# Fitting an antibody Fv to a bacterial EIIB protein

The site on PTS system fructose-like EIIB component 1, from Escherichia coli O157:H7, posed a problem of mixed chemistry. Hydrophobic side chains lay among charged and polar groups, so a binder had to cover the former without stranding the latter away from water or a partner. All structures and binding effects here came from prediction, not from laboratory tests.

Target: MSKKLIALCACPMGLAHTFMAAQALEEAAVEAGYEVKIETQGADGIQNRLTAQDIAEATIIIHSVAVTPEDNERFESRDVYEITLQDAIKNAAGIIKEIEEMIASEQQ

Starting Fv: VH: EVQLVESGGGLVQPGRSLRLSCTASGFTSRFNIFSWVRQAPGKGLEWVAEIIIPTLGEHTEYAESVKGRFTISRDDSKSIVYLQMNSLRTEDTALYYCTRLDTAYDEDDDEFYFYIDVWGKGTTVTVSS VL: DIQMTQSPSSVSASVGDRVTITCRASQSIGKYLNWYQQKPGKAPKLLIYAASSLQSGVPSRFSGSGSGTDFTLTISSLQPEDFASYFCQQYNGTRQTFGGGTKVEME

Here is the predicted structure of the unmutated complex.
């Protein structure tokens, strides 16, 4: 059964920071065996918007953000792991591993 | 090592089109930001367009003075960035630089900063009747 | 878009002089401000990034300061090779803007 990771990357000014974070998360998620979809929000608006189905199906939901995301109420019923854009750029793989460990711990 | 080589400049009449090419060599990064910056004779630097090339898709931005007339693009199978310039005007006359932006991480701020680390030599576009 | 106002547009100076160039942003840009040097007939070259960080190989007589909206490039003791044009640039990951430039020329 495939597992799905979704993320939202948001920065009010820096599109390049947002895309760096998104790329780091995508590469790390693929390496960890996830199907991945990442929404970005920036000066250019919302790109690759996460649907209700995406949010419902996800194993892991990450917000890599500098601001509160637009339409954040979409996520009210789900556990969301919040990190900075810099954290994603520096250590996406380590963060995903930590989240996996936290999920496994909660299921015990 | 890392080099950017522009081509495609020339003399054209107003209303015509040109396509500039920028051949990038020596780059191994999976994430690239390229831009075009122009400089009219005896004038300052003016940003024209940029393309952000992550693994998935790409994102483009344009200066207001060229939006709707210019298109930045790339060739996925080659390290080439293009600037398609349509409906050229005399005020588009300039030396056009291809540039690559790099990043530096600042531990004190926990922040990534961007700057142009590679400039081509430029290609001249002259728009004159 | 963020406007960068650079002053002065030119300065006449002698070897050994202290030269100060300023840039003002139309809104806060934190430390996302770079300085470039351009000699005649050449492409620009990075001097300072992140307002105050000196690029490798750039002499220590160059320094940058500022945060938010007001930024300064200082050449503490002008050398013959420093006669050139200088440009500030803001870039916070989208839509770059340059200051109008400052020409530093021999008195």
């Amino acid at each position: 059964m495939s597992k799905k990771l979704i993320a939202l990357c948001a920065c009010p000014m820096g599109l390049a920071h947002t895309f760096m974070a998104a790329q780091a998360l995508e590469e790390a998620a693929v390496e960890a065996g996830y199907e991945v979809k990442i929404e970005t929000q920036g000066a250019d608006g919302i790109q690759n918007r996460l649907t209700a189905q995406d949010i419902a199906e996800a194993t892991i939901i990450i917000h890599s953000v500098a601001v509160t995301p637009e339409d954040n109420e979409r996520f009210e019923s789900r556990d969301v792991y919040e990190i900075t854009l810099q954290d994603a750029i520096k250590n996406a793989a380590g963060i995903i591993k930590e989240i996996e460990e936290m999920i496994a711990s909660e299921q015990q | 090592e890392v080099q950017l080589v522009e081509s495609g400049g020339g003399l054209v009449q107003p209303g015509r089109s040109l396509r500039l090419s920028c051949t990038a060599s020596g780059f191994t990064s999976r994430f690239n930001i390229f831009s075009w910056v122009r400089q009219a004779p005896g004038k300052g630097l003016e940003w024209v367009a940029e393309i952000i090339i992550p693994t998935l898709g790409e994102h483009t931005e344009y200066a207001e003075s060229v939006k709707g007339r210019f298109t930045i693009s790339r060739d996925d199978s080659k390290s080439i960035v293009y600037l398609q310039m349509n409906s050229l005007r005399t005020e588009d006359t300039a030396l056009y630089y291809c540039t690559r932006l790099d990043t530096a991480y600042d531990e004190d701020d926990d922040e990534f900063y961007f700057y142009i680390d590679v400039w081509g030599k430029g290609t001249t576009v002259t728009v004159s009747s | 878009d963020i406007q960068m106002t650079q002053s002065p547009s030119s300065v006449s100076a002698s070897v050994g002089d202290r030269v100060t160039i300023t840039c003002r942003a139309s809104q806060s840009i934190g430390k996302y401000l770079n300085w470039y040097q351009q000699k005649p007939g050449k492409a620009p070259k990075l001097l300072i990034y992140a307002a105050s960080s000196l690029q490798s190989g750039v002499p220590s007589r160059f320094s940058g300061s500022g945060s938010g909206t007001d930024f300064t490039l200082t050449i503490s003791s002008l050398q013959p090779e420093d006669f050139a044009s200088y440009f500030c640039q803001q870039y916070n990951g989208t839509r770059q803007t340059f200051g109008g430039g400052t020409k530093v020329e021999m008195e």

Numbering is sequential along each chain. Binder residues are marked VH or VL, and unmarked residues are the target's.

## Round 1: VH isoleucine 33 to tryptophan, leucine 56 to glutamine, histidine 59 to phenylalanine

This variant was predicted to bind about as tightly as the start. VH Trp33 covered Ala16, Phe19 and Met20, where isoleucine had only grazed Ala16. VH Gln56 left Glu26 to hydrogen-bond with Asn48, and VH Phe59 exchanged Leu15 for Gln47. However, VH Phe31 lost Phe19 and VH Thr55 lost a hydrogen bond to Gln23, perhaps cancelling the gains. The starting design stayed.

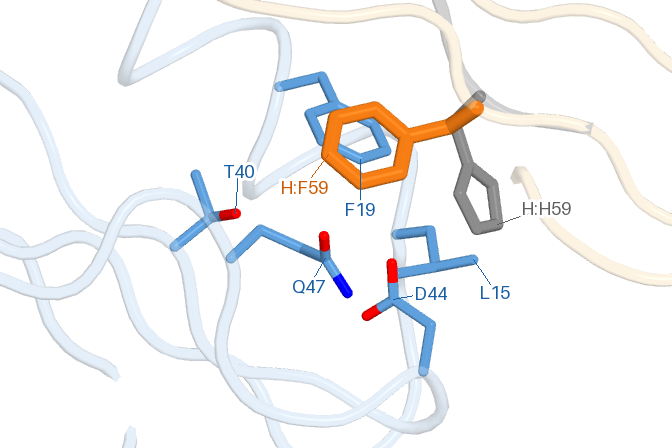
VH histidine 59 to phenylalanine, old side chain gray and new orange, with target Leu15, Phe19, Asp44 and Gln47 in blue. Here and below, any dashes link polar atoms that lie close in one sampled model; the text goes by what most predictions agree on, which may be fewer bonds.

## Round 2: VH threonine 55 to histidine, aspartate 110 to tyrosine; VL tyrosine 32 to serine

In this binder, these swaps probably reduced predicted binding, and they were dropped. VH His55 bonded to Glu26 in place of threonine's hydrogen bonds to Gln23 and Glu27. VH Tyr110 turned a like-charge approach to Asp87 into a hydrogen bond but gave up the Lys90 salt bridge. VL Ser32 lost the packing against His17.

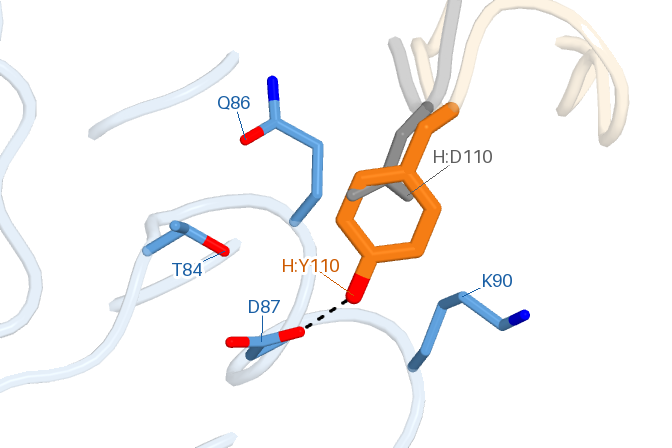
VH aspartate 110 to tyrosine, beside Gln86, Asp87 and Lys90.

## Round 3: VH arginine 30 to histidine, threonine 55 to tyrosine, aspartate 110 to threonine

Judged against the start, this set gave far weaker computed binding and was discarded. It removed the side chains that had formed salt bridges to Glu27 and Lys90, along with the VH Thr55 hydroxyl. The complex could not be modelled reliably, so the new contacts remained unknown.

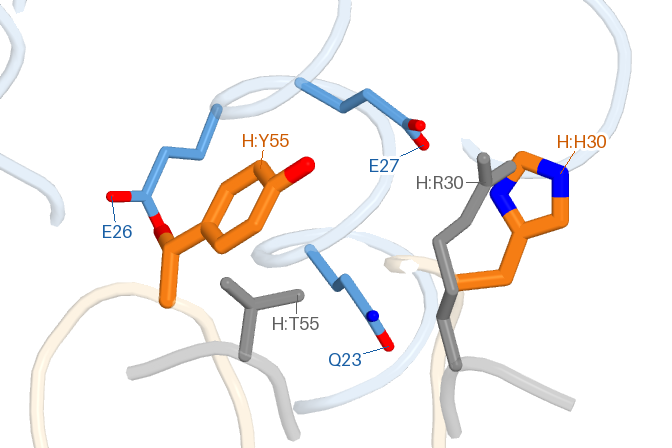
VH threonine 55 to tyrosine and arginine 30 to histidine, with Gln23, Glu26 and Glu27.

## Round 4: VH arginine 30 to lysine, threonine 103 to serine; VL asparagine 92 to aspartate

Taken as a whole, this variant was predicted to bind more tightly and became the best design so far. The contacts did not readily explain why. VH Lys30 lost arginine's bonds to Gln23 and Glu27, VH Ser103 eased off Met20, and VL Asp92 only brushed Met13 and Gly14, which asparagine had engaged. The visible gain was a hydrogen bond from VL Thr94 to the Leu15 backbone.

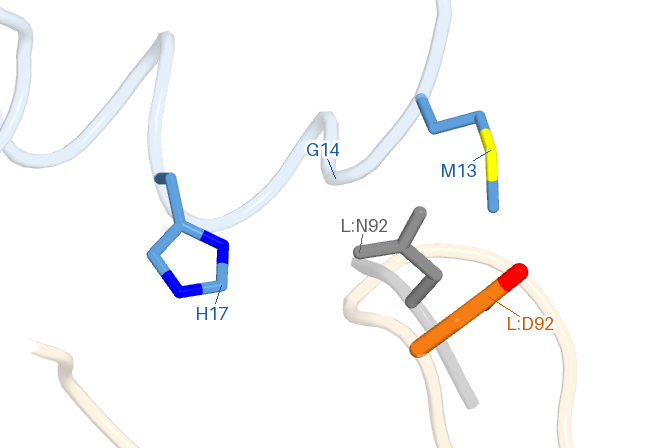
VL asparagine 92 to aspartate, near Met13, Gly14 and His17.

## Round 5: VH threonine 55 to serine, leucine 56 to aspartate

In this binder, the pair left modelled binding about the same and was not kept. VH Ser55 preserved threonine's hydrogen bonds to Gln23, suggesting that the methyl group was dispensable. VH Asp56 put a negative charge near Glu26, which leucine had hardly reached, with no evident net cost.

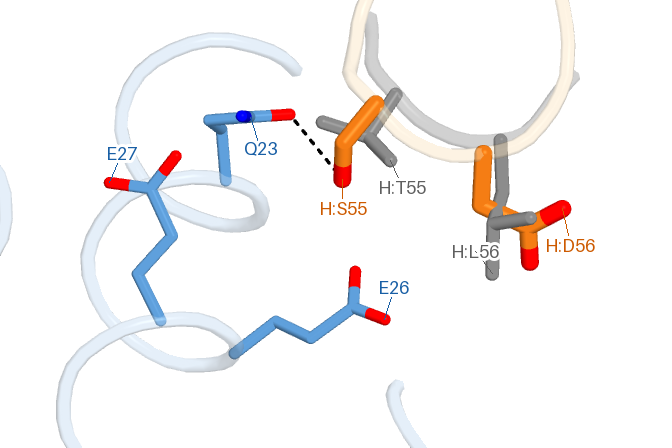
VH threonine 55 to serine and leucine 56 to aspartate, with Gln23, Glu26 and Glu27.

## Round 6: VH threonine 55 to lysine, aspartate 110 to tyrosine

Against the best design so far, these swaps diminished predicted binding and were set aside. VH Lys55 lay against Glu26 and kept its backbone bond to Gln23, but the side-chain bond disappeared. VH Tyr110 traded the Lys90 salt bridge for a backbone hydrogen bond with Gln86. VH Tyr105 also stopped bonding to Lys90, so depriving that lysine of polar partners may have contributed.

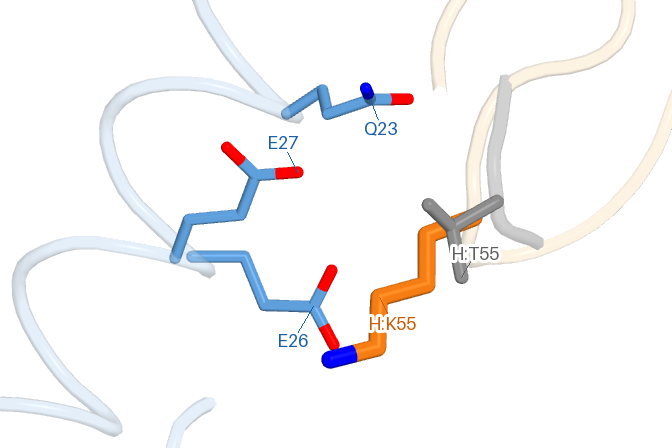
VH threonine 55 to lysine, beside Gln23, Glu26 and Glu27.

## Round 7: VH threonine 55 to leucine; VL aspartate 92 to phenylalanine, threonine 94 to valine

This variant was expected to bind less tightly than the best design so far and went no further. VH Leu55 replaced hydrogen bonds to Gln23 with packing. VL Phe92 and VL Val94 both settled against Met13, but valine lacked the hydroxyl that had bonded to the Leu15 backbone, and VL Gly93 lost its bond to Ala16. The added hydrophobic contact apparently did not repay these polar losses.

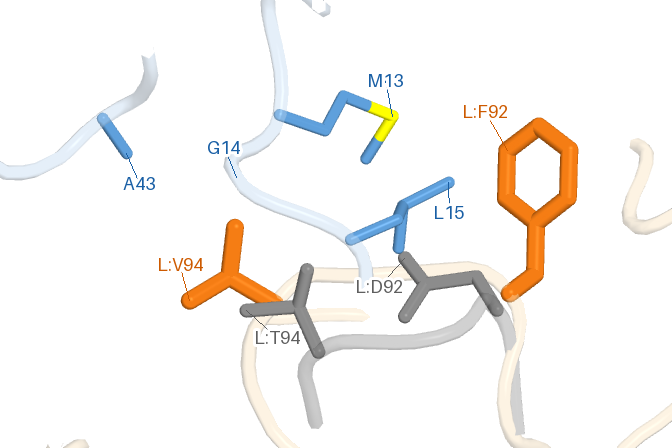
VL threonine 94 to valine and aspartate 92 to phenylalanine, with Met13, Gly14 and Leu15.

## Round 8: VH threonine 55 to leucine; VL tyrosine 32 to asparagine

Here the two swaps reduced computed binding, and neither was retained. VH Leu55 held the backbone bond to Gln23 but could not replace the hydroxyl's bond. VL Asn32 lost tyrosine's light touch on His17. Either change could have been responsible.

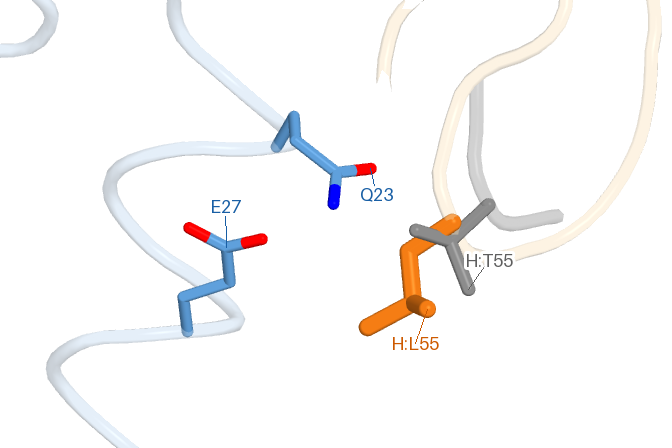
VH threonine 55 to leucine, next to Gln23 and Glu27.

## Round 9: VH isoleucine 53 to valine, proline 54 to tryptophan, glutamate 111 to aspartate

Judged against the best design so far, this set greatly improved predicted binding, and all three swaps were carried forward. In CDR-H2, proline had merely skimmed Phe19 and Gln23. VH Trp54 spread across Phe19, Ala22 and Gln23 on the helix and reached Ile38 and Thr40 on the strand.

VH Val53, like isoleucine, made no lasting contact, and VH Asp111 kept the hydrogen bonds to His17 and Gln86. Covering a largely nonpolar patch with the broad indole was therefore the likeliest cause, although that swap was never tested alone.

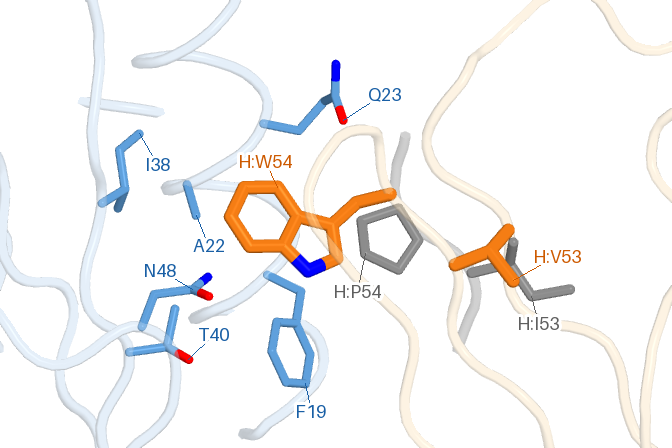
VH proline 54 to tryptophan and isoleucine 53 to valine, with Phe19, Ala22, Gln23, Ile38 and Thr40.

## Round 10: VH asparagine 32 to tyrosine, aspartate 106 to valine

This variant was modelled as binding more tightly and became the best design so far. Neither position held a steady target contact before or after. Elsewhere, VL Thr94 gained packing against Gly14, while VH His59 lost a hydrogen bond to Asp44. An effect on loop shape was conceivable, but the contacts left the gain unexplained.

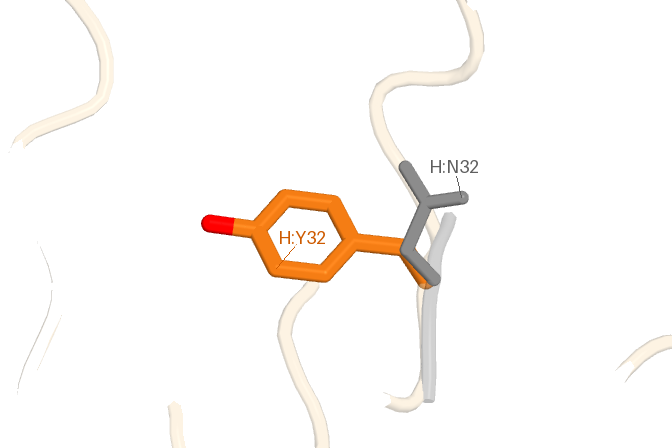
VH asparagine 32 to tyrosine, with no target residue near enough to draw.

## Round 11: VH phenylalanine 31 to tryptophan, histidine 59 to tyrosine

In this binder, the pair lowered predicted binding and was dropped. VH Trp31 kept Phe19, Met20 and Gln23 but lost Ala16, while VH Tyr59 touched the same residues as histidine. The larger rings found no new partners and may have fitted less snugly.

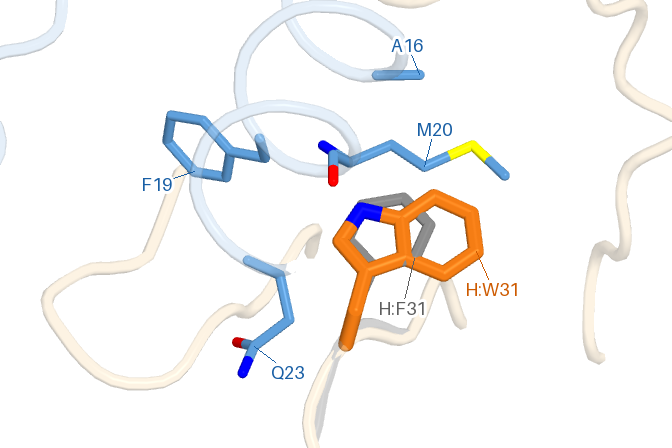
VH phenylalanine 31 to tryptophan, with Ala16, Phe19, Met20 and Gln23.

## Round 12: VH tryptophan 54 to threonine, aspartate 111 to glutamate; VL tyrosine 32 to serine

Compared with the best design so far, these swaps weakened computed binding and were not adopted. VH Thr54 reached only Phe19 and Gln23, and VL Ser32 gave up Met13 and His17. VH Glu111 bonded to Gln86 but not His17, although glutamate had managed both earlier. Losing two aromatic surfaces was a plausible cause.

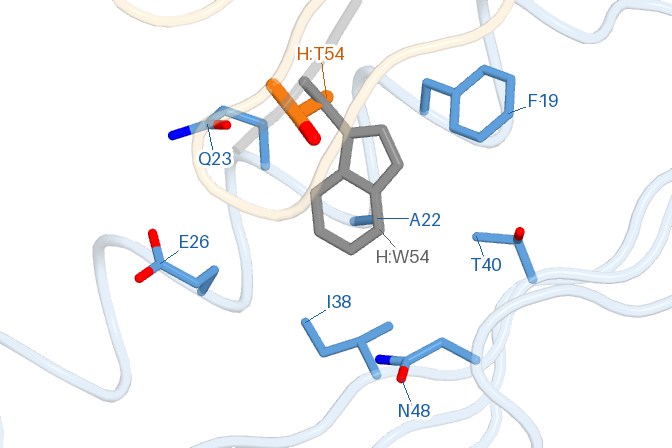
VH tryptophan 54 to threonine, with Phe19, Ala22, Gln23, Ile38 and Thr40.

## Round 13: VH tryptophan 54 to arginine, glutamate 58 to glutamine; VL tyrosine 32 to glutamate

Taken together, these swaps were predicted to loosen binding, and the best design so far stood. VH Arg54 kept the helix contacts and added a salt bridge to Glu26, yet missed Ile38 and Thr40. VL Glu32 lost Met13 and His17, while VH Gln58 stayed at the fringe of Phe19. The new charge pair seemingly could not offset the lost packing.

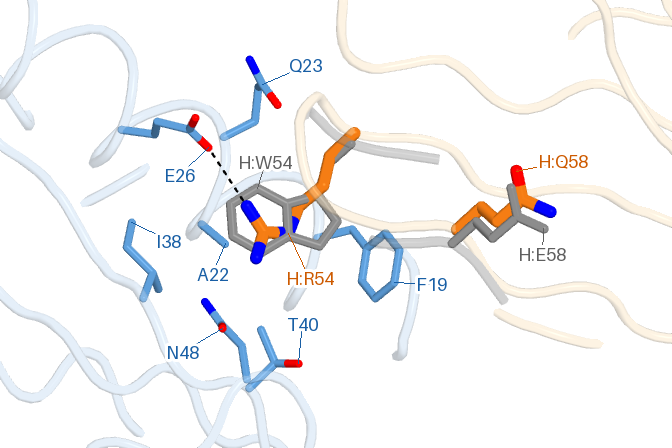
VH tryptophan 54 to arginine and glutamate 58 to glutamine, with Phe19, Glu26, Ile38 and Thr40.

## Round 14: VH tyrosine 105 to tryptophan, aspartate 111 to histidine

In this binder, the swaps did not appreciably alter expected binding and were not kept. VH Trp105 still lay against Lys90, without tyrosine's hydrogen bond. VH His111 lost the bond to His17 but both bonded to and leaned on Gln86. Neither missing bond seemed essential here.

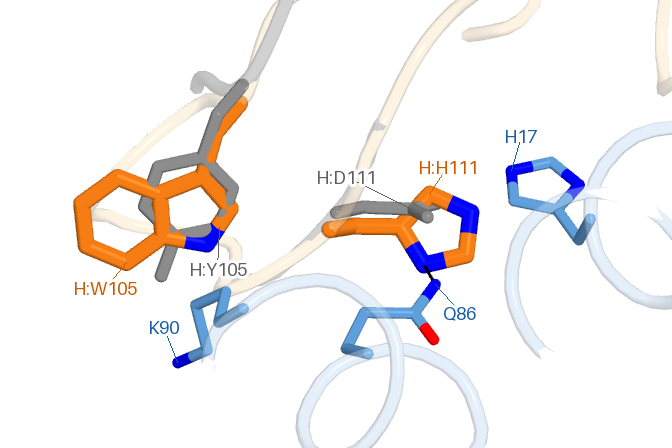
VH aspartate 111 to histidine and tyrosine 105 to tryptophan, with His17, Gln86 and Lys90.

## What the predictions favored

The overall best combined the swaps of rounds 4, 9 and 10. It had a confidently modelled interface and was predicted to bind far better than the start.

Final Fv: VH: EVQLVESGGGLVQPGRSLRLSCTASGFTSKFYIFSWVRQAPGKGLEWVAEIIVWTLGEHTEYAESVKGRFTISRDDSKSIVYLQMNSLRTEDTALYYCTRLDSAYVEDDDDFYFYIDVWGKGTTVTVSS VL: DIQMTQSPSSVSASVGDRVTITCRASQSIGKYLNWYQQKPGKAPKLLIYAASSLQSGVPSRFSGSGSGTDFTLTISSLQPEDFASYFCQQYDGTRQTFGGGTKVEME

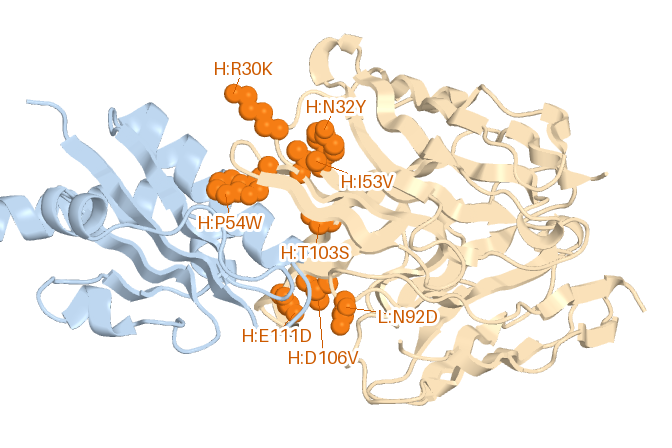
The final complex, target pale blue and binder pale orange, with side chains changed from the start as orange spheres.

The predictions favored ring-rich packing around the helix bearing Phe19: tryptophan at VH 54, reaching across to Ile38 and Thr40, with VH Phe31 and VH His59 alongside and VL Tyr32 over Met13 and His17. VH Phe112, VH Phe114 and the backbone bonds of VL Gly93 also carried the interface, though they were never varied.

Around that core, they favored a small hydroxyl side chain at VH 55 for Gln23, aspartate at VH 110 for Lys90, and a hydrogen-bonding partner for Gln86 at VH 111. They argued against bulk at VH 55, replacing VH Trp54 or VL Tyr32, neutralizing VH Asp110, enlarging VH 31 and 59 together, or making VL 92 and 94 hydrophobic. Because every round combined swaps, each preference remained an inference.